# Tuning a minibinder against a bacterial nitroreductase

A lysine projecting from a target loop marked this binding site, pairing its positive charge with both a glutamate and an aspartate of the starting binder. The target was a bacterial nitroreductase family protein, and the binder was a helical minibinder of 64 residues.

Target sequence: MEFRELVTQSRSYRRFNGNFPVTDHVVRELVELACTVPSARNLQPLKYIAVCDPAVVEALYPSLLWAGYLADWPGPIEGERPPAYIVMLGDLSITKDFACDSGIAAQTILLGATASGLGGCIIGAFKRKKISELLKIPDIFSPLMVIAIGKPVETVVIDQMSNGDSVRYFRDVNGIHHVPKRVLDDVLLNFF

Starting binder sequence: GPTEADIQQFYDHQLEFGAKYNPDQPDDREFLQLNSDDLSEEYMEKYGATEDQTDKLVKYFFSY

The two are predicted to dock like this:
Amino acid sequence: MEFRELVTQSRSYRRFNGNFPVTDHVVRELVELACTVPSARNLQPLKYIAVCDPAVVEALYPSLLWAGYLADWPGPIEGERPPAYIVMLGDLSITKDFACDSGIAAQTILLGATASGLGGCIIGAFKRKKISELLKIPDIFSPLMVIAIGKPVETVVIDQMSNGDSVRYFRDVNGIHHVPKRVLDDVLLNFF
Amino acid sequence: GPTEADIQQFYDHQLEFGAKYNPDQPDDREFLQLNSDDLSEEYMEKYGATEDQTDKLVKYFFSY
Repeated sequence: MEFRELVTQSRSYRRFNGNFPVTDHVVRELVELACTVPSARNLQPLKYIAVCDPAVVEALYPSLLWAGYLADWPGPIEGERPPAYIVMLGDLSITKDFACDSGIAAQTILLGATASGLGGCIIGAFKRKKISELLKIPDIFSPLMVIAIGKPVETVVIDQMSNGDSVRYFRDVNGIHHVPKRVLDDVLLNFF
Repeated sequence: GPTEADIQQFYDHQLEFGAKYNPDQPDDREFLQLNSDDLSEEYMEKYGATEDQTDKLVKYFFSY
């Protein structure tokens, strides 16, 4: 897959084939990629919990809040839920400021998933106390993101937006998920 | 998504507490995200919000 295609196909997917397996090996490889990316001061303060056991996957789902601009959508139905999650933690014994590290690592995981014929979604809204209790997360680790991993069963497309247009993603009448993105001329302000 | 009234009520709540935390400020955003459970509970107790309403606000501000 060409790199441009990889990047454009690496979308936030929120509906998956819940019966398509995501193996421990696949998840280990994604985390291994995340361990190679730049880290502020090379502190490498991110730690991970892989959630692949179906019982734990099922128990984690109610703690997640899905798609902020889809206010009335409570998340994927049974059968369309991700079969795996990666919980990204900040190690507070290393630093309390994680800089851009979480974003760099999370996007790498999503690109790796797309390159493997899968997809994912960064989930930034979740019930922190419930997740920490379920996964027995010690207080020295702070949950930063939950990354859903699975085989996507929805179509996600990029729409061009002008300045002043809404940034809100939405689903159309055919169930296609639309993500507005600013055009190049609105973000590349100058050449020198 | 949340209505304009829901968003306005959230900002009025912050103003009532002296505008101590603003999710559009980087330092406040991280604090609010890390403490969203407690803030949701306070919002339900003080303003009578339902869990569904607080979930919609939390995901509005902190989803990708």

Every structure and every change in binding described here was computed, and none was checked by experiment. Each design was built from the running best and compared with it, beginning with the starting binder.

## Design 1: P2K, E51Q, D55F

The interaction made by the P2K, E51Q, D55F variant was predicted to lose strength against the running best. In binder helix 3, Glu51 and Asp55 had formed salt bridges with target Lys127, while the binder's loop residue Pro2 only grazed target Ala71. The variant could not be placed reliably. Losing the negative charges may have hurt, but the mutations were not separated.

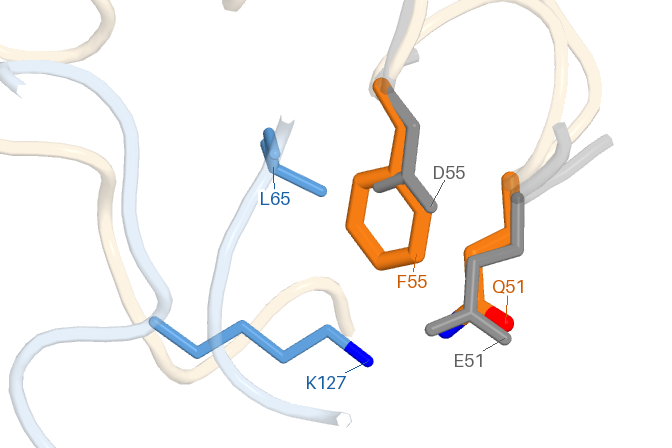
D55F and E51Q, with old side chains in gray, new ones in orange, and target Leu65 and Lys127 in blue. Throughout, dashed lines are the polar contacts of just the one model drawn; the text counts only contacts that most of the models share.

## Design 2: S63I

According to the prediction, S63I made the binder far worse at holding the target. Ser63, in the binder's closing loop, had hydrogen-bonded to the backbone of target Gly68. No dependable complex emerged with isoleucine, which lacks the hydroxyl and may have been too bulky so near the target's main chain.

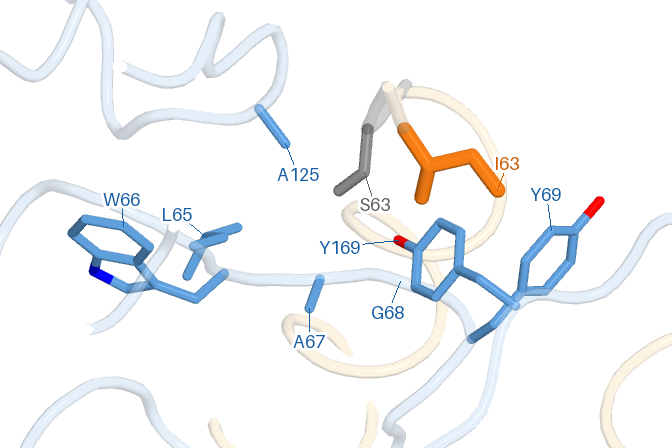
S63I beside target residues Leu65 to Tyr69, Ala125 and Tyr169.

## Design 3: K59I

The mutation K59I worsened the predicted affinity. From binder helix 3, Lys59 had lain against the target loop beginning at Leu65 and hydrogen-bonded to its backbone at Trp66, Leu70, Ala71 and Trp73. A lysine's ammonium group suits a cluster of backbone carbonyls. Isoleucine offers no such donor, which may explain why the variant's position was uncertain.

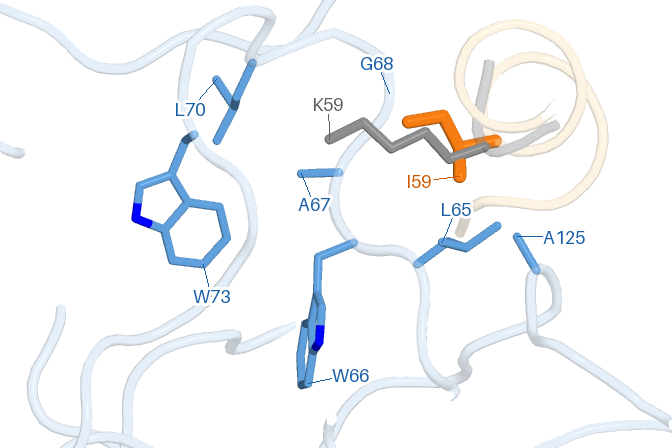
K59I with target residues Leu65 to Gly68, Leu70 and Trp73.

## Design 4: L34Q, S36Y, D55N

Together, L34Q, S36Y and D55N left the binder's modelled hold tighter, and this design became the running best. In binder helix 2, Leu34 had rested on target Arg128 and bonded to it through the binder's backbone; Gln34 hydrogen-bonded to target Arg128 and Ser142. Where Ser36 had scarcely reached target Phe126, Tyr36 bonded to its backbone and lay against both it and Arg128. In helix 3, Asn55 stayed against target Leu65 and replaced the salt bridge to target Lys127 with a hydrogen bond. The added helix 2 contacts plausibly helped, although no single mutation could be credited.

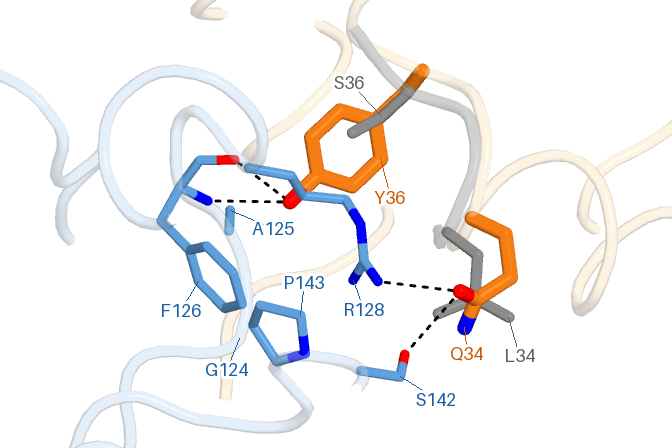
S36Y and L34Q near target Phe126, Arg128 and Ser142.

## Design 5: Y60I

With Y60I in place, the binder was predicted to fall far short of the running best. Tyr60 in binder helix 3 had packed against target Tyr69 and Arg168 and hydrogen-bonded to the arginine. Isoleucine gave no trustworthy arrangement, suggesting that the ring, its hydroxyl or both mattered.

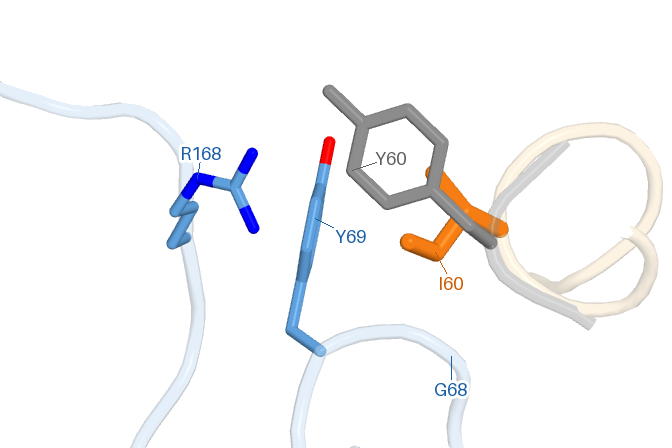
Y60I beside target Gly68, Tyr69 and Arg168.

## Design 6: D38P, K59E, F62E

The D38P, K59E, F62E variant bound the target far worse in the prediction, and its placement was unresolved. Binder Asp38 had formed a salt bridge with target Lys129, Phe62 had touched target Ala125, and Lys59 had gripped the target loop. Proline can disrupt a helix, and glutamate is a poor partner for carbonyls or a nonpolar patch, so any of the mutations could have contributed.

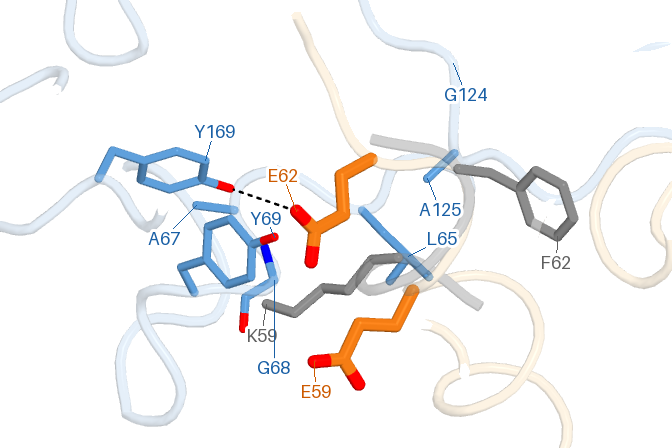
K59E and F62E near target Leu65, Gly68, Gly124 and Ala125.

## Design 7: E30Q

The computed interaction of the E30Q variant kept roughly the strength of the running best, and the mutation was not retained. Glu30 in binder helix 2 had made no lasting contact, and Gln30 only brushed target Lys96. The backbone of binder Gln34 gained a hydrogen bond to target Arg128, without evident benefit.

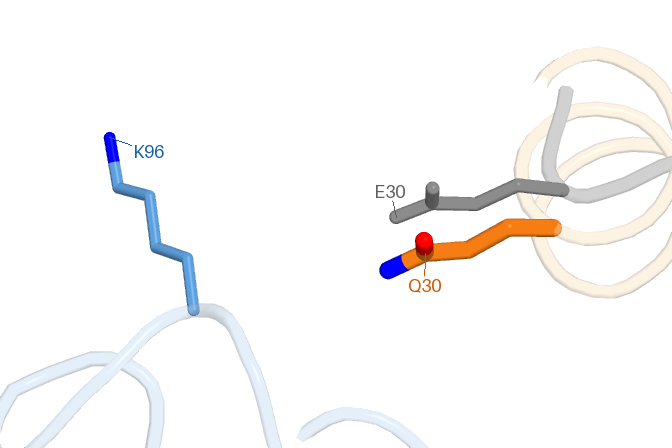
E30Q beside target Lys96.

## Design 8: K56F, K59F

According to the prediction, K56F and K59F made the binder much worse at holding the target. Binder Lys56 had rested on target Ala71 and paired with target Asp72, in the loop that Lys59 also held. Phenylalanine can supply neither a salt bridge nor side-chain hydrogen bonds to that backbone, a likely reason why no convincing complex was found.

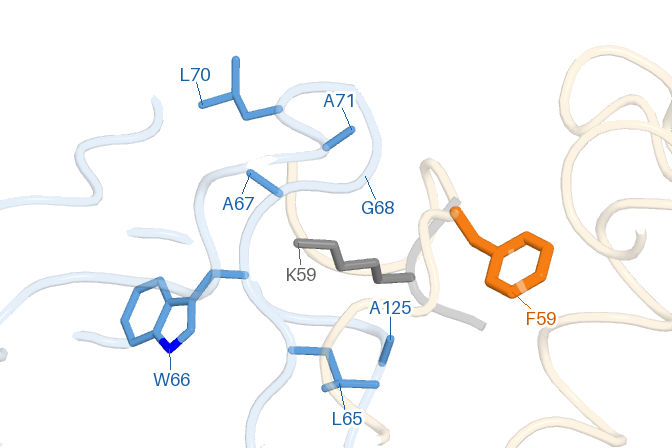
K59F with target residues Leu65 to Gly68, Leu70 and Ala71.

## Design 9: I7E

The mutation I7E lowered the computed affinity. Ile7 in binder helix 1 had no stable target contact, whereas Glu7 formed a salt bridge with target Arg168. The contacts therefore did not explain the loss. One possibility is that isoleucine supported the binder's own fold.

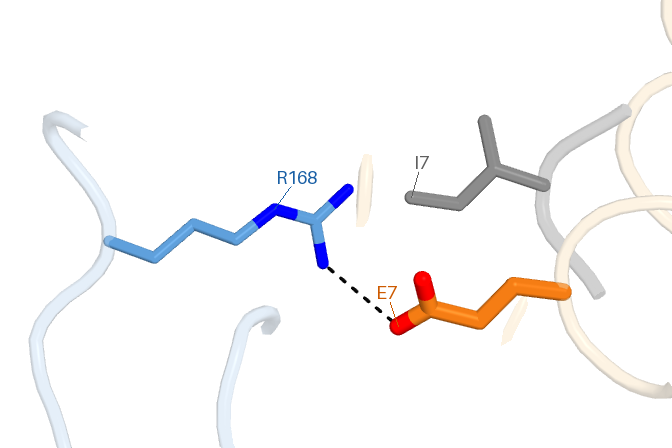
I7E near target Arg168, with the old binder laid onto the new pose.

## Design 10: R29F, E30Q

The pair R29F and E30Q left the predicted hold far tighter, giving a new running best. Neither helix 2 position had engaged the target steadily before. Phe29 still did not, but Gln30 now hydrogen-bonded to the backbone of target Lys96 and Phe98. The backbone of binder Gln34 bonded to target Arg128, and binder Tyr36 added contacts with target Gly124 and Ala125, while binder Asp37 stopped packing against target Lys127.

Because E30Q alone had been neutral in design 7, the gain depended on R29F, by itself or in combination. Phenylalanine may have acted indirectly, by changing how helix 2 sat.

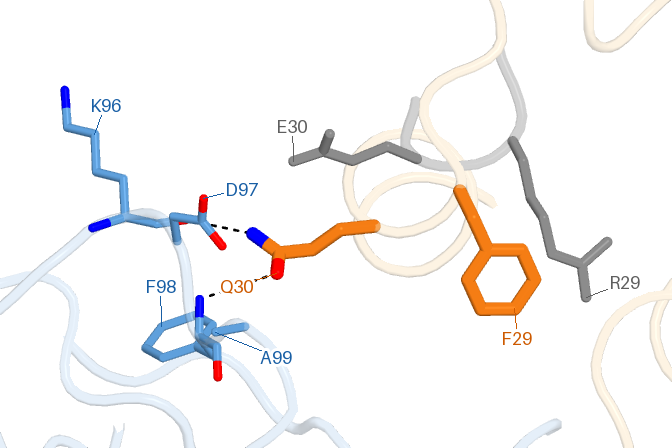
E30Q and R29F with target residues Lys96 to Ala99.

## Design 11: D37Y

With D37Y in place, the binder was expected to underperform the running best. Asp37 in binder helix 2 had hydrogen-bonded to the backbone of target Arg128 and Lys129, at the start of a helix, where exposed amide groups suit a carboxylate. Tyr37 merely leaned on Lys129, and binder Asp38 lost its salt bridge to that residue. These losses probably outweighed the new backbone bonds made by binder Gln33 and Tyr36.

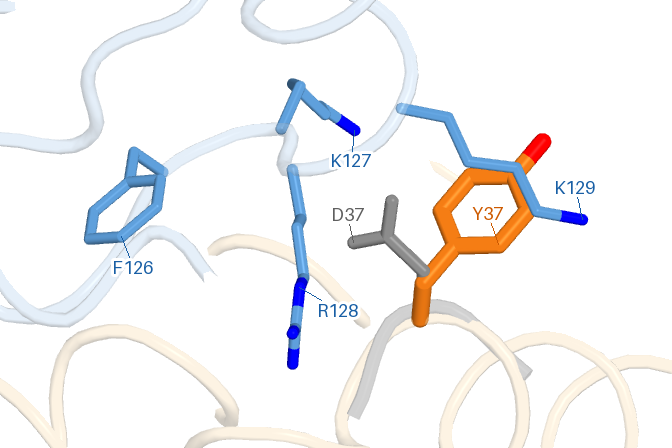
D37Y beside target residues Phe126 to Lys129.

## Design 12: I7E, Q34R

The I7E, Q34R variant bound the target less well in the model. Binder Glu7 again paired with target Arg168, and Arg34 kept the bond that Gln34's backbone had made to target Arg128. The contacts gave no reason for the decline, although it matched the effect of I7E alone.

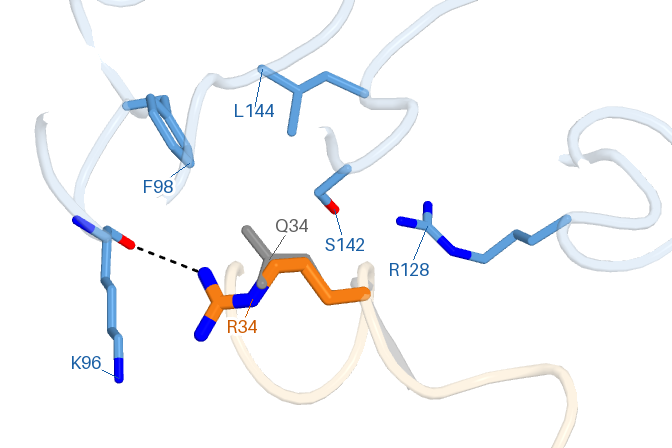
Q34R near target Phe98, Arg128, Ser142 and Leu144.

## Design 13: K59W, S63L

The predicted interaction of the K59W, S63L variant lost much strength against the running best. Binder Lys59 and Ser63 had both hydrogen-bonded to the backbone of the target loop containing Gly68. Their bulky, largely nonpolar replacements left the binding geometry undetermined, echoing the earlier mutations at these positions.

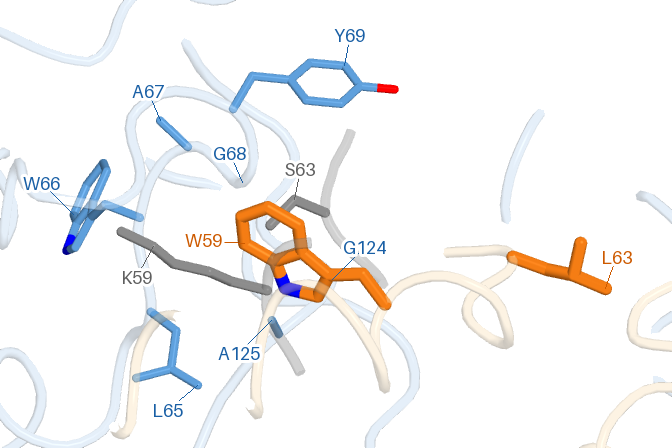
K59W and S63L near target residues Leu65 to Tyr69, with the variant laid onto the earlier design's pose.

## Design 14: D37T, E51Q, Y64F

According to the prediction, D37T, E51Q and Y64F made the binder worse at holding the target. Thr37 gave up aspartate's backbone bonds and only skimmed target Phe126. Gln51 lost the salt bridge to target Lys127, and binder Asp38 lost its own to target Lys129. At the binder's end, Phe64 preserved tyrosine's contacts, including packing against target Ile122, Gly124 and Met145. The missing acids were thus the likelier cause, though this was not isolated.

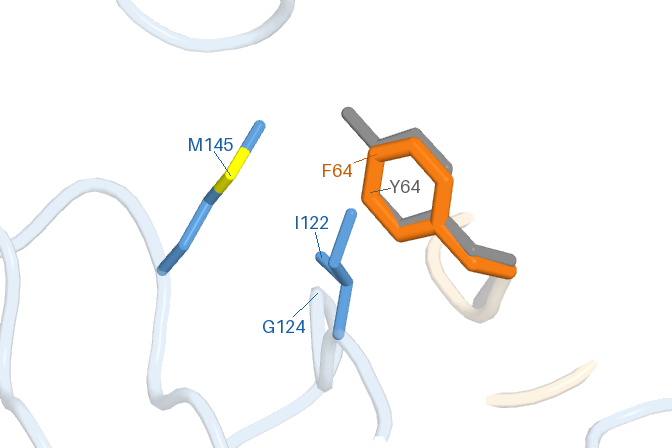
Y64F against target Ile122, Gly124 and Met145.

## Design 15: Q34A, Y36E, D37E

The mutations Q34A, Y36E and D37E roughly maintained the predicted affinity and were not carried forward. Ala34 kept its backbone bond to target Arg128. Glu36 traded tyrosine's contacts for a salt bridge with target Lys127, and Glu37 bonded to the backbone of target Lys129 but no longer Arg128. Binder Asp38 and Glu51 lost their salt bridges, while Gln33 gained bonds to target Gly124 and Leu144, and Phe62 settled on target Ala125. Gains and losses may have cancelled.

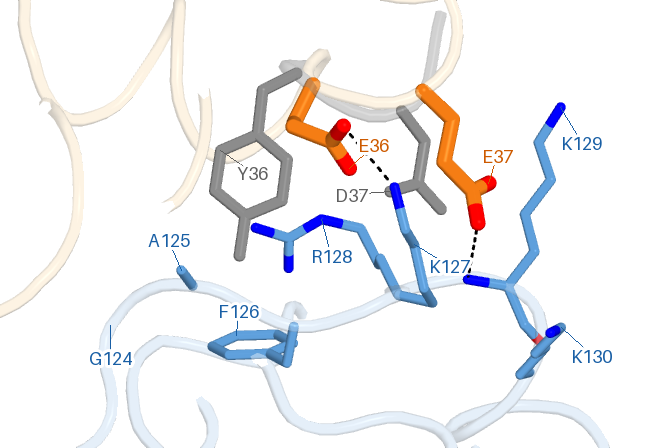
D37E and Y36E along target residues Gly124 to Lys130.

## Design 16: Y64T

Y64T left the modelled hold far looser than that of the running best. Thr64 touched target Ile122 and bonded to its backbone, but lost tyrosine's packing against target Gly124 and Met145 and the bond to target Tyr169. Binder Lys59 also lost its bond to target Ala71. Since phenylalanine had preserved this position's contacts, the aromatic ring was probably what threonine lacked.

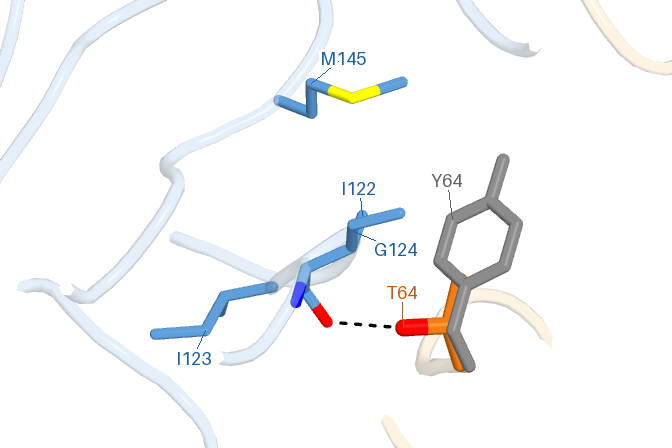
Y64T with target residues Ile122 to Gly124 and Met145.

## Design 17: Q30M, Q33F, F62A

With Q30M, Q33F and F62A in place, the binder was predicted to underperform the running best by a wide margin. Met30 lost the bonds to target Lys96 and Phe98, and binder Tyr36 lost those to target Gly124 and Phe126. Phe33 spread over target Leu65 and Ala125 to Lys127, moving its backbone bond from target Arg128 to Lys127. Ala62 made main-chain bonds with target Gly124 and Ala125, which Phe62 had only grazed. The new contacts apparently did not compensate, but the loss could not be assigned to one mutation.

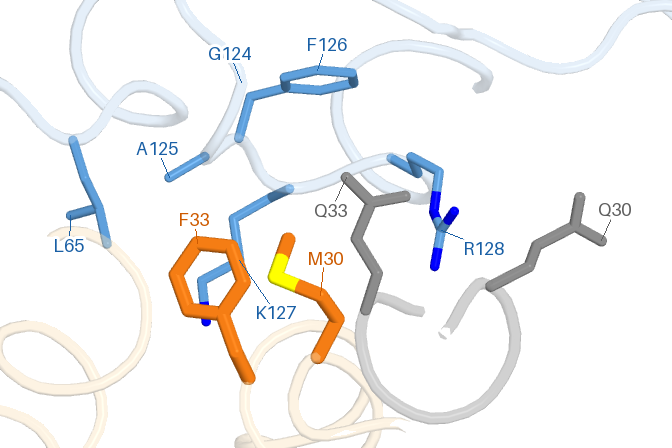
Q33F and Q30M near target Leu65 and Gly124 to Arg128, with the old binder laid onto the new pose.

## Design 18: Y36S

The Y36S variant bound the target better in the prediction and became the running best. Ser36 gave up tyrosine's packing and its bonds to target Gly124 and Phe126, keeping only glancing contact. However, binder Gln33 now bonded to the backbone of target Gly124 and Leu144, and binder Gln34 packed against Leu144. The smaller residue may have made room for its neighbours. This reversal of S36Y showed that a mutation accepted in a group can be worth retesting alone once its surroundings have changed.

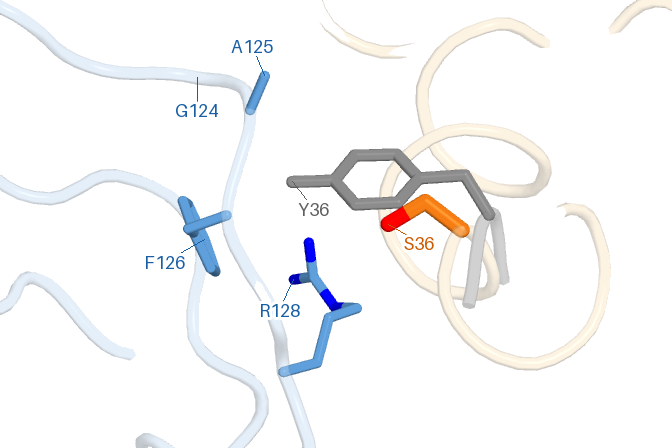
Y36S beside target Gly124, Ala125, Phe126 and Arg128.

## The final design and the target's preferences

Design 18 was the best overall, with predicted binding far better than that of the starting binder and a confidently modelled interface. It carried R29F, E30Q, L34Q and D55N.

Final binder sequence: GPTEADIQQFYDHQLEFGAKYNPDQPDDFQFLQQNSDDLSEEYMEKYGATEDQTNKLVKYFFSY

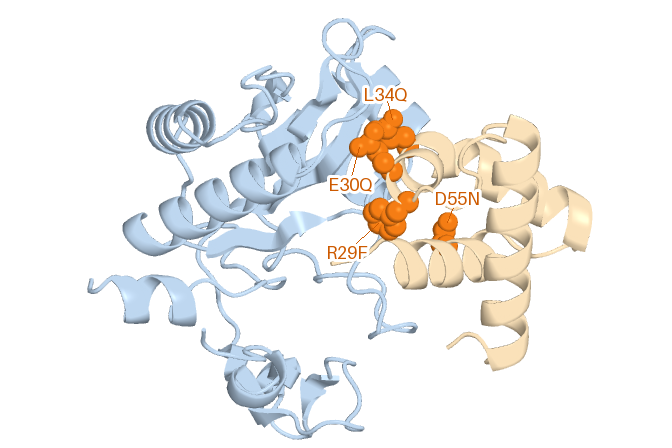
The whole final complex, with the target in pale blue, the binder in pale orange and side chains that differ from the start as orange spheres.

In helix 3 and the binder's tail, the predictions favored Lys59 to donate hydrogen bonds to the target loop from Trp66 to Trp73, Tyr60 against target Tyr69 and Arg168, a small polar Ser63 beside target Gly68, and an aromatic residue at position 64 against target Ile122 and Met145. Target Lys127 was met by binder Glu51 and Asn55, although neither was tested alone.

In helix 2, they favored Phe29 together with Gln30, glutamines at positions 33 and 34, a small residue at 36, and an acid at 37 facing the backbone of target Arg128 and Lys129. The evidence for positions 33 and 34 came only from combined mutations and modelled contacts.

The predictions disfavored hydrophobic replacements for binder Lys59 or Ser63, loss of the rings at positions 60 and 64, tyrosine at 37, and glutamate at 7 despite its added salt bridge. Overall, they favored a binder that met this target's exposed backbone with well-placed polar groups and supported them with aromatic packing.